Mutating a nanobody against a Myxococcota DUF2325 domain-containing protein

Target sequence: MPPSKSAEPSTVLLLGGKGGLLRHYRDAVEEQGYKLRYFEKRLPSNQRRTLGKVALVVVMVNMMSHALLNQAREAADEGASVVYLKTASVSALRDALSRRA

Starting nanobody: EVQLQASGGGFVQPGGSLRLSCAASGSIFSFFPMGWFRQAPGKEREFVSAISSKSSGKSYYADSVKGRFTISRDNSKNTVYLQMNSLRAEDTATYYCAPASLRTSDYYYDYWGQGTQVTVSS

The predicted pose of the binder on its target:
Amino acid sequence: MPPSKSAEPSTVLLLGGKGGLLRHYRDAVEEQGYKLRYFEKRLPSNQRRTLGKVALVVVMVNMMSHALLNQAREAADEGASVVYLKTASVSALRDALSRRA
Amino acid sequence: EVQLQASGGGFVQPGGSLRLSCAASGSIFSFFPMGWFRQAPGKEREFVSAISSKSSGKSYYADSVKGRFTISRDNSKNTVYLQMNSLRAEDTATYYCAPASLRTSDYYYDYWGQGTQVTVSS
Repeated sequence: MPPSKSAEPSTVLLLGGKGGLLRHYRDAVEEQGYKLRYFEKRLPSNQRRTLGKVALVVVMVNMMSHALLNQAREAADEGASVVYLKTASVSALRDALSRRA
Repeated sequence: EVQLQASGGGFVQPGGSLRLSCAASGSIFSFFPMGWFRQAPGKEREFVSAISSKSSGKSYYADSVKGRFTISRDNSKNTVYLQMNSLRAEDTATYYCAPASLRTSDYYYDYWGQGTQVTVSS
């Protein structure tokens, strides 16, 4: 019997930022053993159902659409683990993840 | 651009009271759940209190301040308040406001604005 894949990486949900940096964001997230789900402008409900277990929500507070702002607010109100970044930089994301579990 | 300005600190005797204010500018950022944090010299910043983004939402407190501090918000003014009563010497710290997560201490914010100094001295 093949071993079960019980160690699927937890998800980092990244909201906002700059879509052109997606590859770099993914690299930073995967360096820490997470998988990335990224939404630049909105999180459609059909995609929301596919998120799985979210370990961390990263919010790029100055690079957010109004739709994402409401979704980020709801997640934070529900007690999700949240990282708030002032900038959309890959280095800020990388630093924040390296300091957190 | 998000700017967070804490104010209302000062010198007070033990048992006294102060009310802190935190104004957000340049965004609707103050609609997020908000928290108060404090840092005494040589110590790590610690959680004090947090409040839901809803005006009638839940509030949370560190055990060390429960029953003495009350957090509130006025979303029409983009302002969060911390009423501090029965102040003690160990409440001496610089107080900061920042967005928060309501049910976990697992948070990070990559910059902090100016804080406001609270000094409780006999």

The site combined a target helix (L69, R73, A76, D77) with a neighboring strand (V82 to L85) and its flanking loops. In the starting model, the nanobody's CDR1 and CDR2 faced the helix, while CDR3 ran along the strand. Numbering is sequential along each chain and follows no antibody scheme. All structures and binding outcomes here were computed, with no affinity measurements behind them. Each mutant was compared with the baseline, meaning the best design up to that point.

1. A100→V in CDR3 was predicted to be highly favorable for binding, and became the baseline. Valine kept alanine's backbone hydrogen bond to target Y84 and added no contact itself, but binder S101 and L102 gained hydrogen bonds to the backbone of target A76. Valine favors extended conformations, so it may have settled the loop into a better shape.

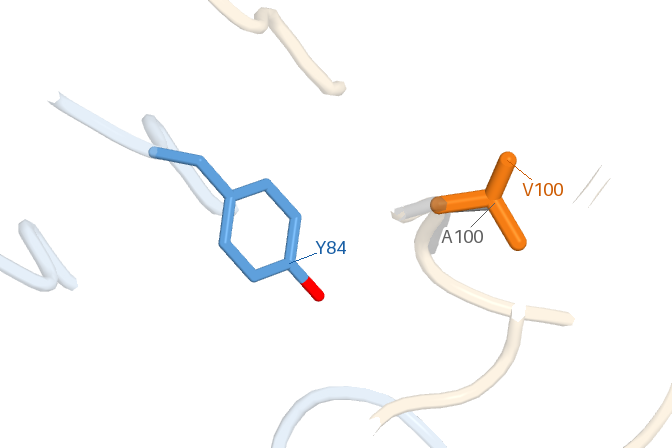
A100→V beside target Y84, with the old side chain gray, the new one orange and target residues blue. These views use one predicted model apiece and draw its polar contacts as dashes; the description keeps to bonds found in a majority of the models.

2. According to the structural model, F29→V and F31→Y in CDR1, with Y111→H in CDR3, increased binding. Position 29 lost its contact with target V61. Y31 stayed against target L69 and hydrogen-bonded to H66, while H111 added a hydrogen bond to target K86. Those polar contacts may have outweighed the loss, though no mutation was tested alone. All three were carried forward.

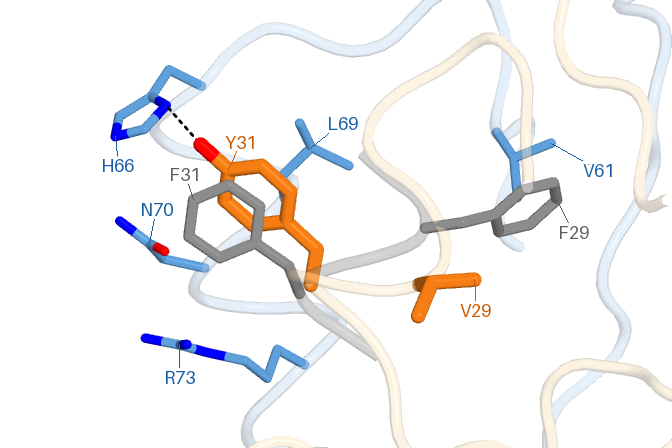
F31→Y and F29→V with target V61, H66, L69 and R73.

3. In the S101→D, R103→G, D106→G mutant, the predicted hold on the target was much weaker, and CDR3's contacts could not be read because the model found no reliable placement. S101 had hydrogen-bonded to the backbone of target A76 and A80, where aspartate would be a poor donor. R103 and D106 had formed salt bridges with target E78 and R100, respectively, which glycine cannot do.

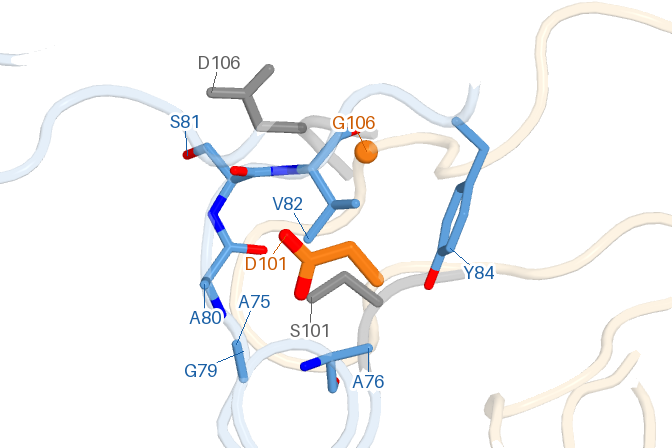
S101→D and D106→G laid onto the earlier design's pose, with target A76, A80, S81 and V82.

4. When Y31→R, S53→V and Y107→D were introduced, computed binding weakened sharply and the docking became uncertain. Arginine at 31 may have clashed electrostatically with nearby target R73. Valine at 53, in CDR2, lacked the hydroxyl serine had offered target D77. Y107 had only grazed target V82.

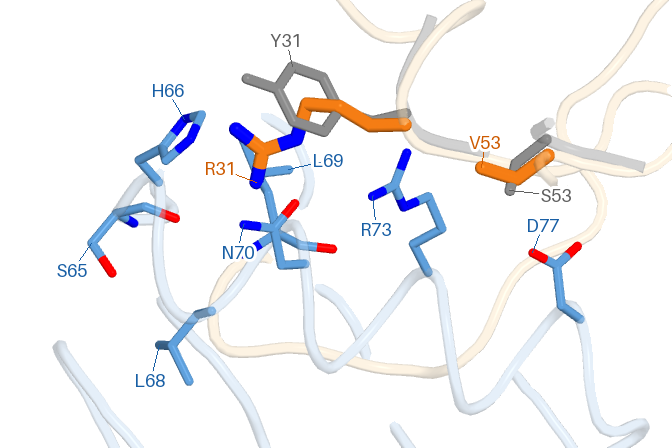
Y31→R and S53→V laid onto the earlier design's pose, with target H66, L69, R73 and D77.

5. What Y31→H with L102→V did to predicted binding was reduce it greatly, leaving no trustworthy complex. Y31 had rested on target H66 and L69, and L102 had lain against target D77 while bonding to A76 through its backbone. Both replacements were smaller and may have fitted this helix less well.

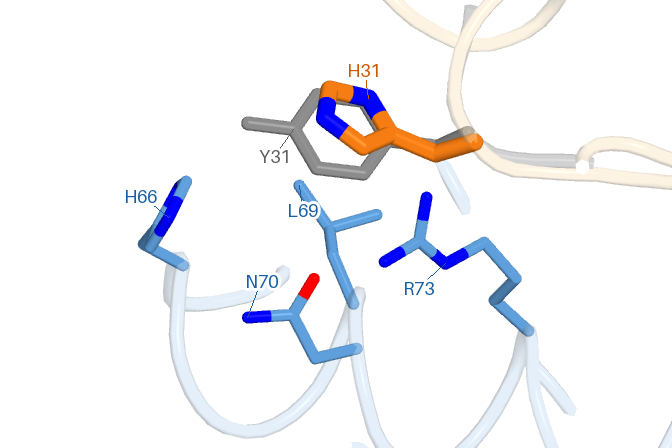
Y31→H laid onto the earlier design's pose, with target H66, L69 and R73.

6. The model said P99→H in CDR3 weakened the interface severely, and it could not place the binder with confidence. Proline had sat against target Y84. Its compact, rigid ring probably both suited that spot and shaped the start of the loop, which histidine could not reproduce.

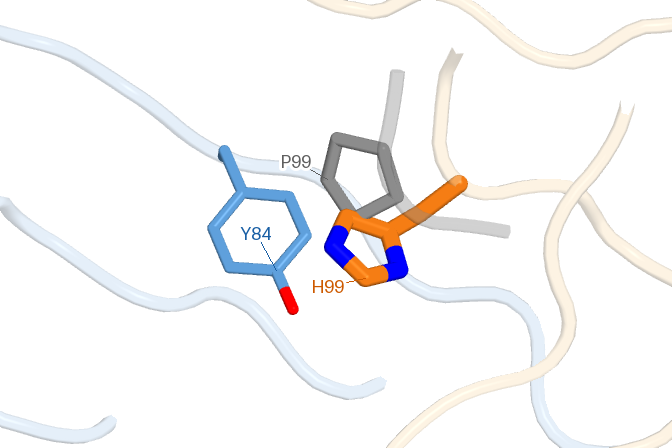
P99→H beside target Y84.

7. D110→T in CDR3 was predicted to be highly unfavorable for binding. Aspartate had paired its backbone with target Y84, touched L85 and hydrogen-bonded to the backbone of K86. Threonine merely brushed Y84, suggesting that the carboxylate had helped pin this end of the loop to the strand.

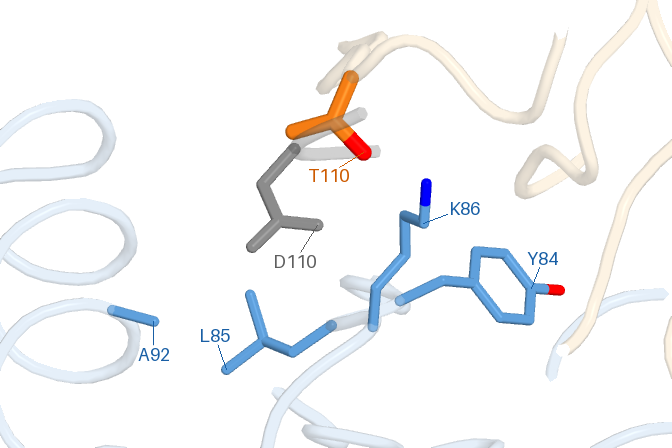
D110→T with target Y84, L85 and K86.

8. According to the model, Y108→M in CDR3 greatly decreased binding. Methionine still reached target V83, A96 and R99 and kept the backbone bond to Y84. However, both it and binder D106 lost their backbone bonds to target V82. The flat aromatic ring may have been holding the paired strands in position.

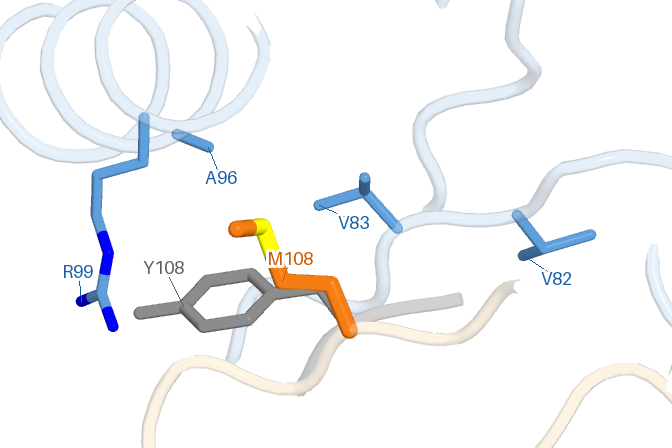
Y108→M with target V82, V83, A96 and R99.

9. With F32→W, L102→R and H111→Q, the modelled hold was far weaker and no dependable pose emerged. F32, in CDR1, had nestled among target V59, L69, A72, R73 and Y84, where tryptophan may have been too large. The mutant also replaced the residues contacting target D77 and K86, so the cause stayed unresolved.

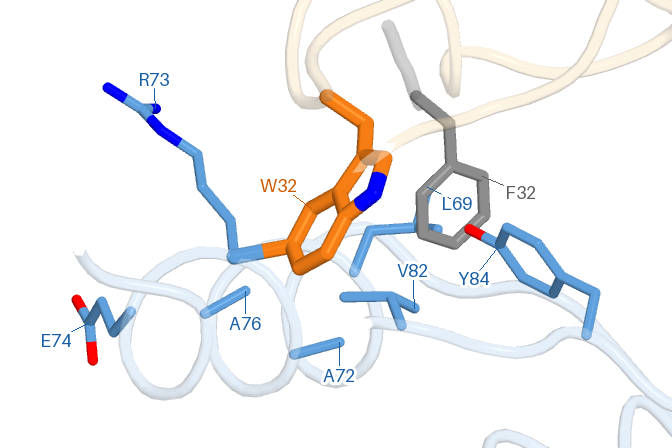
F32→W with target L69, A72, R73 and Y84.

10. Introducing F32→I, P33→R and Y108→W made predicted binding fall steeply, with the binder's position left in doubt. Isoleucine probably filled the F32 pocket poorly. Arginine put a long, charged chain where proline had fitted against target A76 and D77, and tryptophan added bulk at the contact with target V83 and A96.

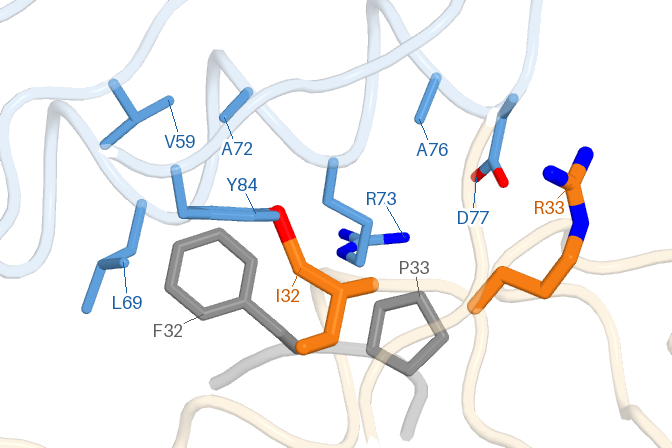
F32→I and P33→R with target V59, L69, A76, D77 and Y84.

11. S52→K with S53→D in CDR2 reduced computed binding greatly and gave no convincing complex. S52 had made only a glancing contact with target D77, whereas S53 had hydrogen-bonded to it. Aspartate at 53 would put like charges together, and lysine at 52 could be repelled by target R73.

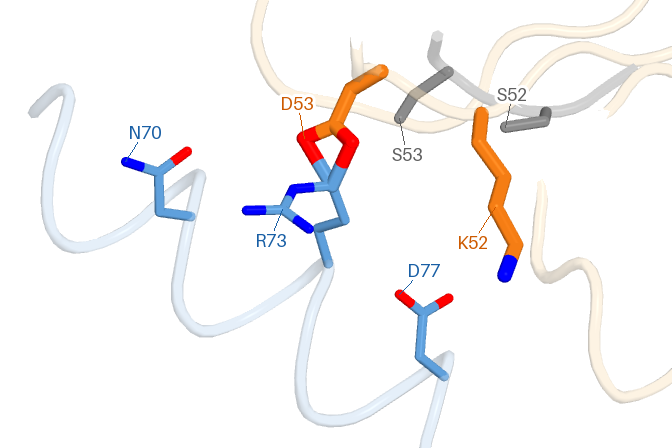
S53→D and S52→K with target N70, R73 and D77.

12. The model said S101→I with D106→T badly weakened the interface, and the docking was again unreliable. Isoleucine had no hydroxyl for the backbone of target A76 and A80, and threonine had no charge for target R100. As in mutant 3, the two positions changed together, so their effects could not be separated.

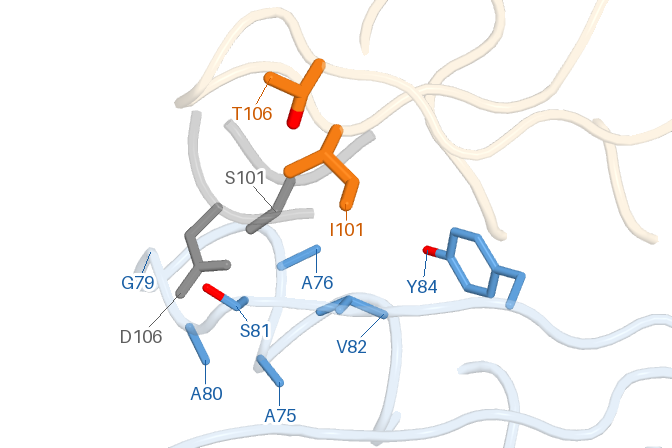
S101→I and D106→T with target A76, A80, S81 and V82.

13. P33→Q with Y108→L was predicted to be very unfavorable, with no settled binding mode. Glutamine removed the rigid ring beside target A76 and D77. Leucine removed the aromatic ring over target V83 and A96, a loss that had already proved costly in the methionine model.

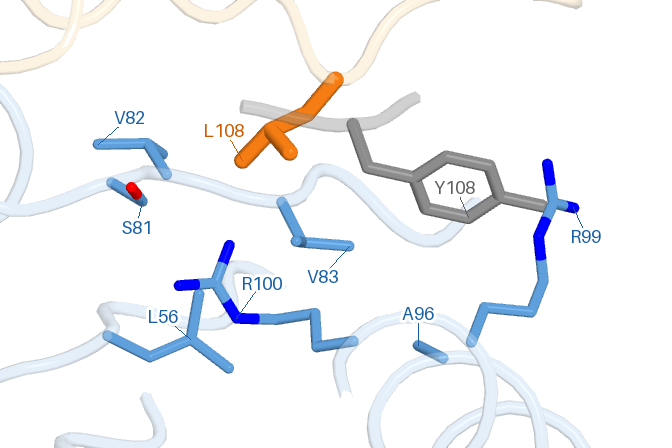
Y108→L with target V82, V83, A96 and R99.

14. According to the model, D110→N decreased binding, though less drastically than threonine had. Asparagine kept none of aspartate's contacts with target Y84, L85 and K86 consistently. Because the two side chains are so similar in shape, the negative charge probably mattered here. The contacts did not explain why the penalty was milder.

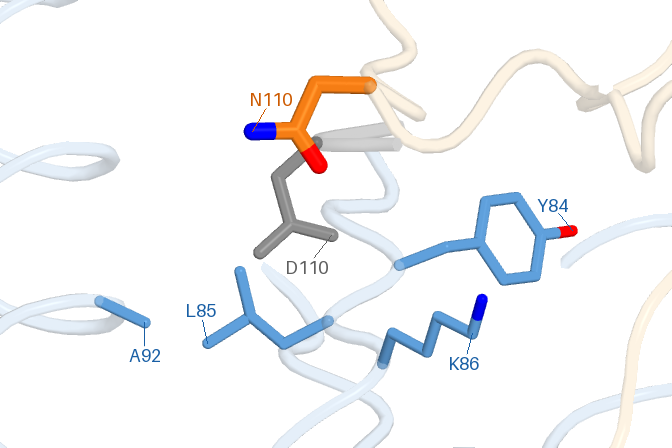
D110→N with target Y84, L85 and K86.

15. In the F32→L, P33→G mutant, the predicted hold was much weaker and the binder could not be placed reliably. Leucine offered less surface to the pocket around target V59, L69 and Y84. Glycine removed the ring that had met target A76 and D77, and probably loosened CDR1 as well.

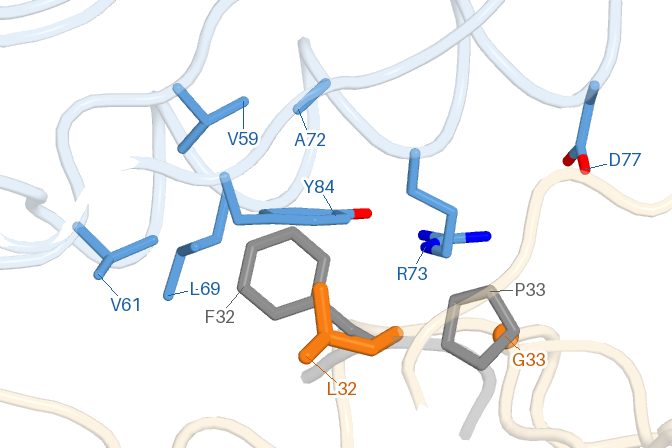
F32→L and P33→G with target V59, L69, R73, D77 and Y84.

16. When S53→Y and R103→G were introduced, predicted binding improved, and both joined the baseline. Tyrosine kept the backbone bond to target D77, lay across R73, E74 and D77, and hydrogen-bonded to E74. Binder S27 and Y31 also gained hydrogen bonds to target N62 and R73, respectively. Glycine gave up R103's contacts, including the salt bridge to target E78. The broader helix contact plausibly compensated, though neither mutation was tested alone.

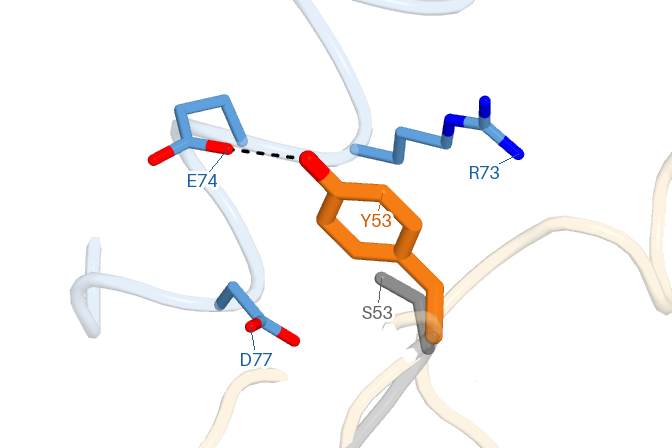
S53→Y with target R73, E74 and D77.

17. What Y53→S, V100→G and H111→Y did to modelled binding was reduce it markedly. Serine no longer reached target E74, and Y111 touched target K86 without hydrogen-bonding. Binder E1 lost its salt bridge to K86, and S27 its bond to target N62. Glycine kept the backbone bond to target Y84 but may have made CDR3 too flexible.

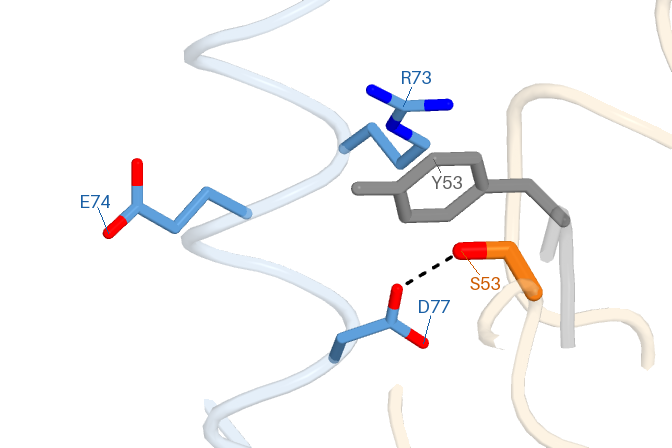
Y53→S with target R73, E74 and D77.

18. The model said Y53→Q, T104→H and Y107→V weakened the interface greatly, leaving no credible pose. Glutamine could hydrogen-bond but lacked the broad ring that had covered target R73, E74 and D77. In CDR3, histidine may have crowded the spot where T104 met target G79, while Y107 had made little contact.

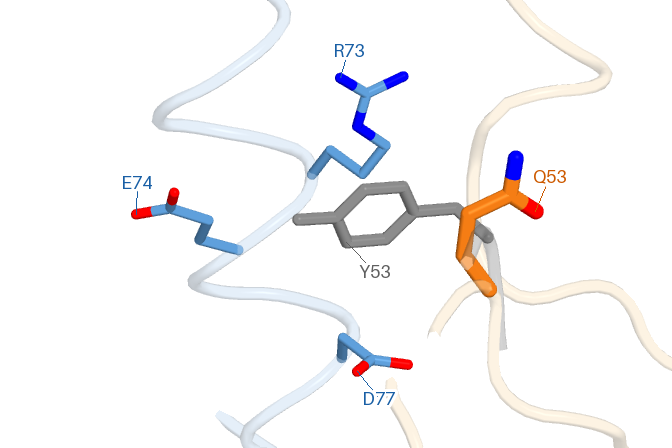
Y53→Q with target R73, E74 and D77.

The best design overall was mutant 16, carrying F29→V, F31→Y, S53→Y, A100→V, R103→G and Y111→H. It had a confidently modelled interface and was predicted to bind far better than the starting nanobody.

Final sequence: EVQLQASGGGFVQPGGSLRLSCAASGSIVSYFPMGWFRQAPGKEREFVSAISYKSSGKSYYADSVKGRFTISRDNSKNTVYLQMNSLRAEDTATYYCAPVSLGTSDYYYDHWGQGTQVTVSS

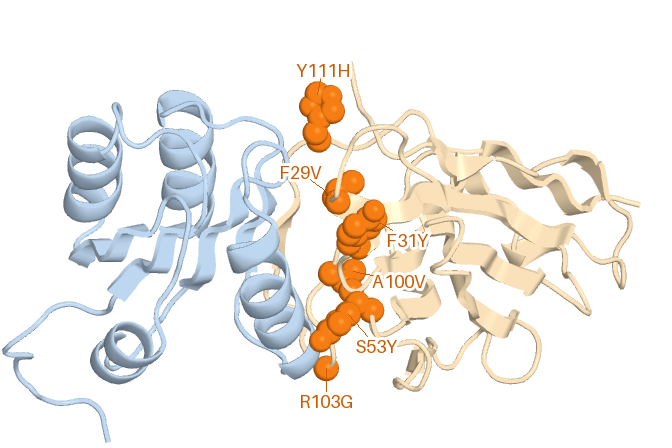
The whole final complex, with the target pale blue, the binder pale orange and side chains differing from the start shown as orange spheres.

The predictions favored a binder that pairs CDR3 with the target strand at V82 and Y84. Single mutations gave the clearest evidence: compact proline at binder position 99, valine over alanine at 100, aromatic tyrosine at 108 and negatively charged aspartate at 110.

Combined mutants gave less certain support for the rest. They favored phenylalanine at 32 in the pocket between helix and strand, proline at 33 and tyrosines at 31 and 53 against the helix. They also favored a small hydrogen-bond donor at 101, an acid at 106 facing target R100, and histidine at 111 beside target K86. The binder's R103 salt bridge appeared dispensable, at least alongside Y53.

The changes to avoid, on these predictions, were resizing F32, replacing either proline, removing the ring at 108 or the charge at 110, and otherwise disturbing CDR3's backbone pairing with the target strand.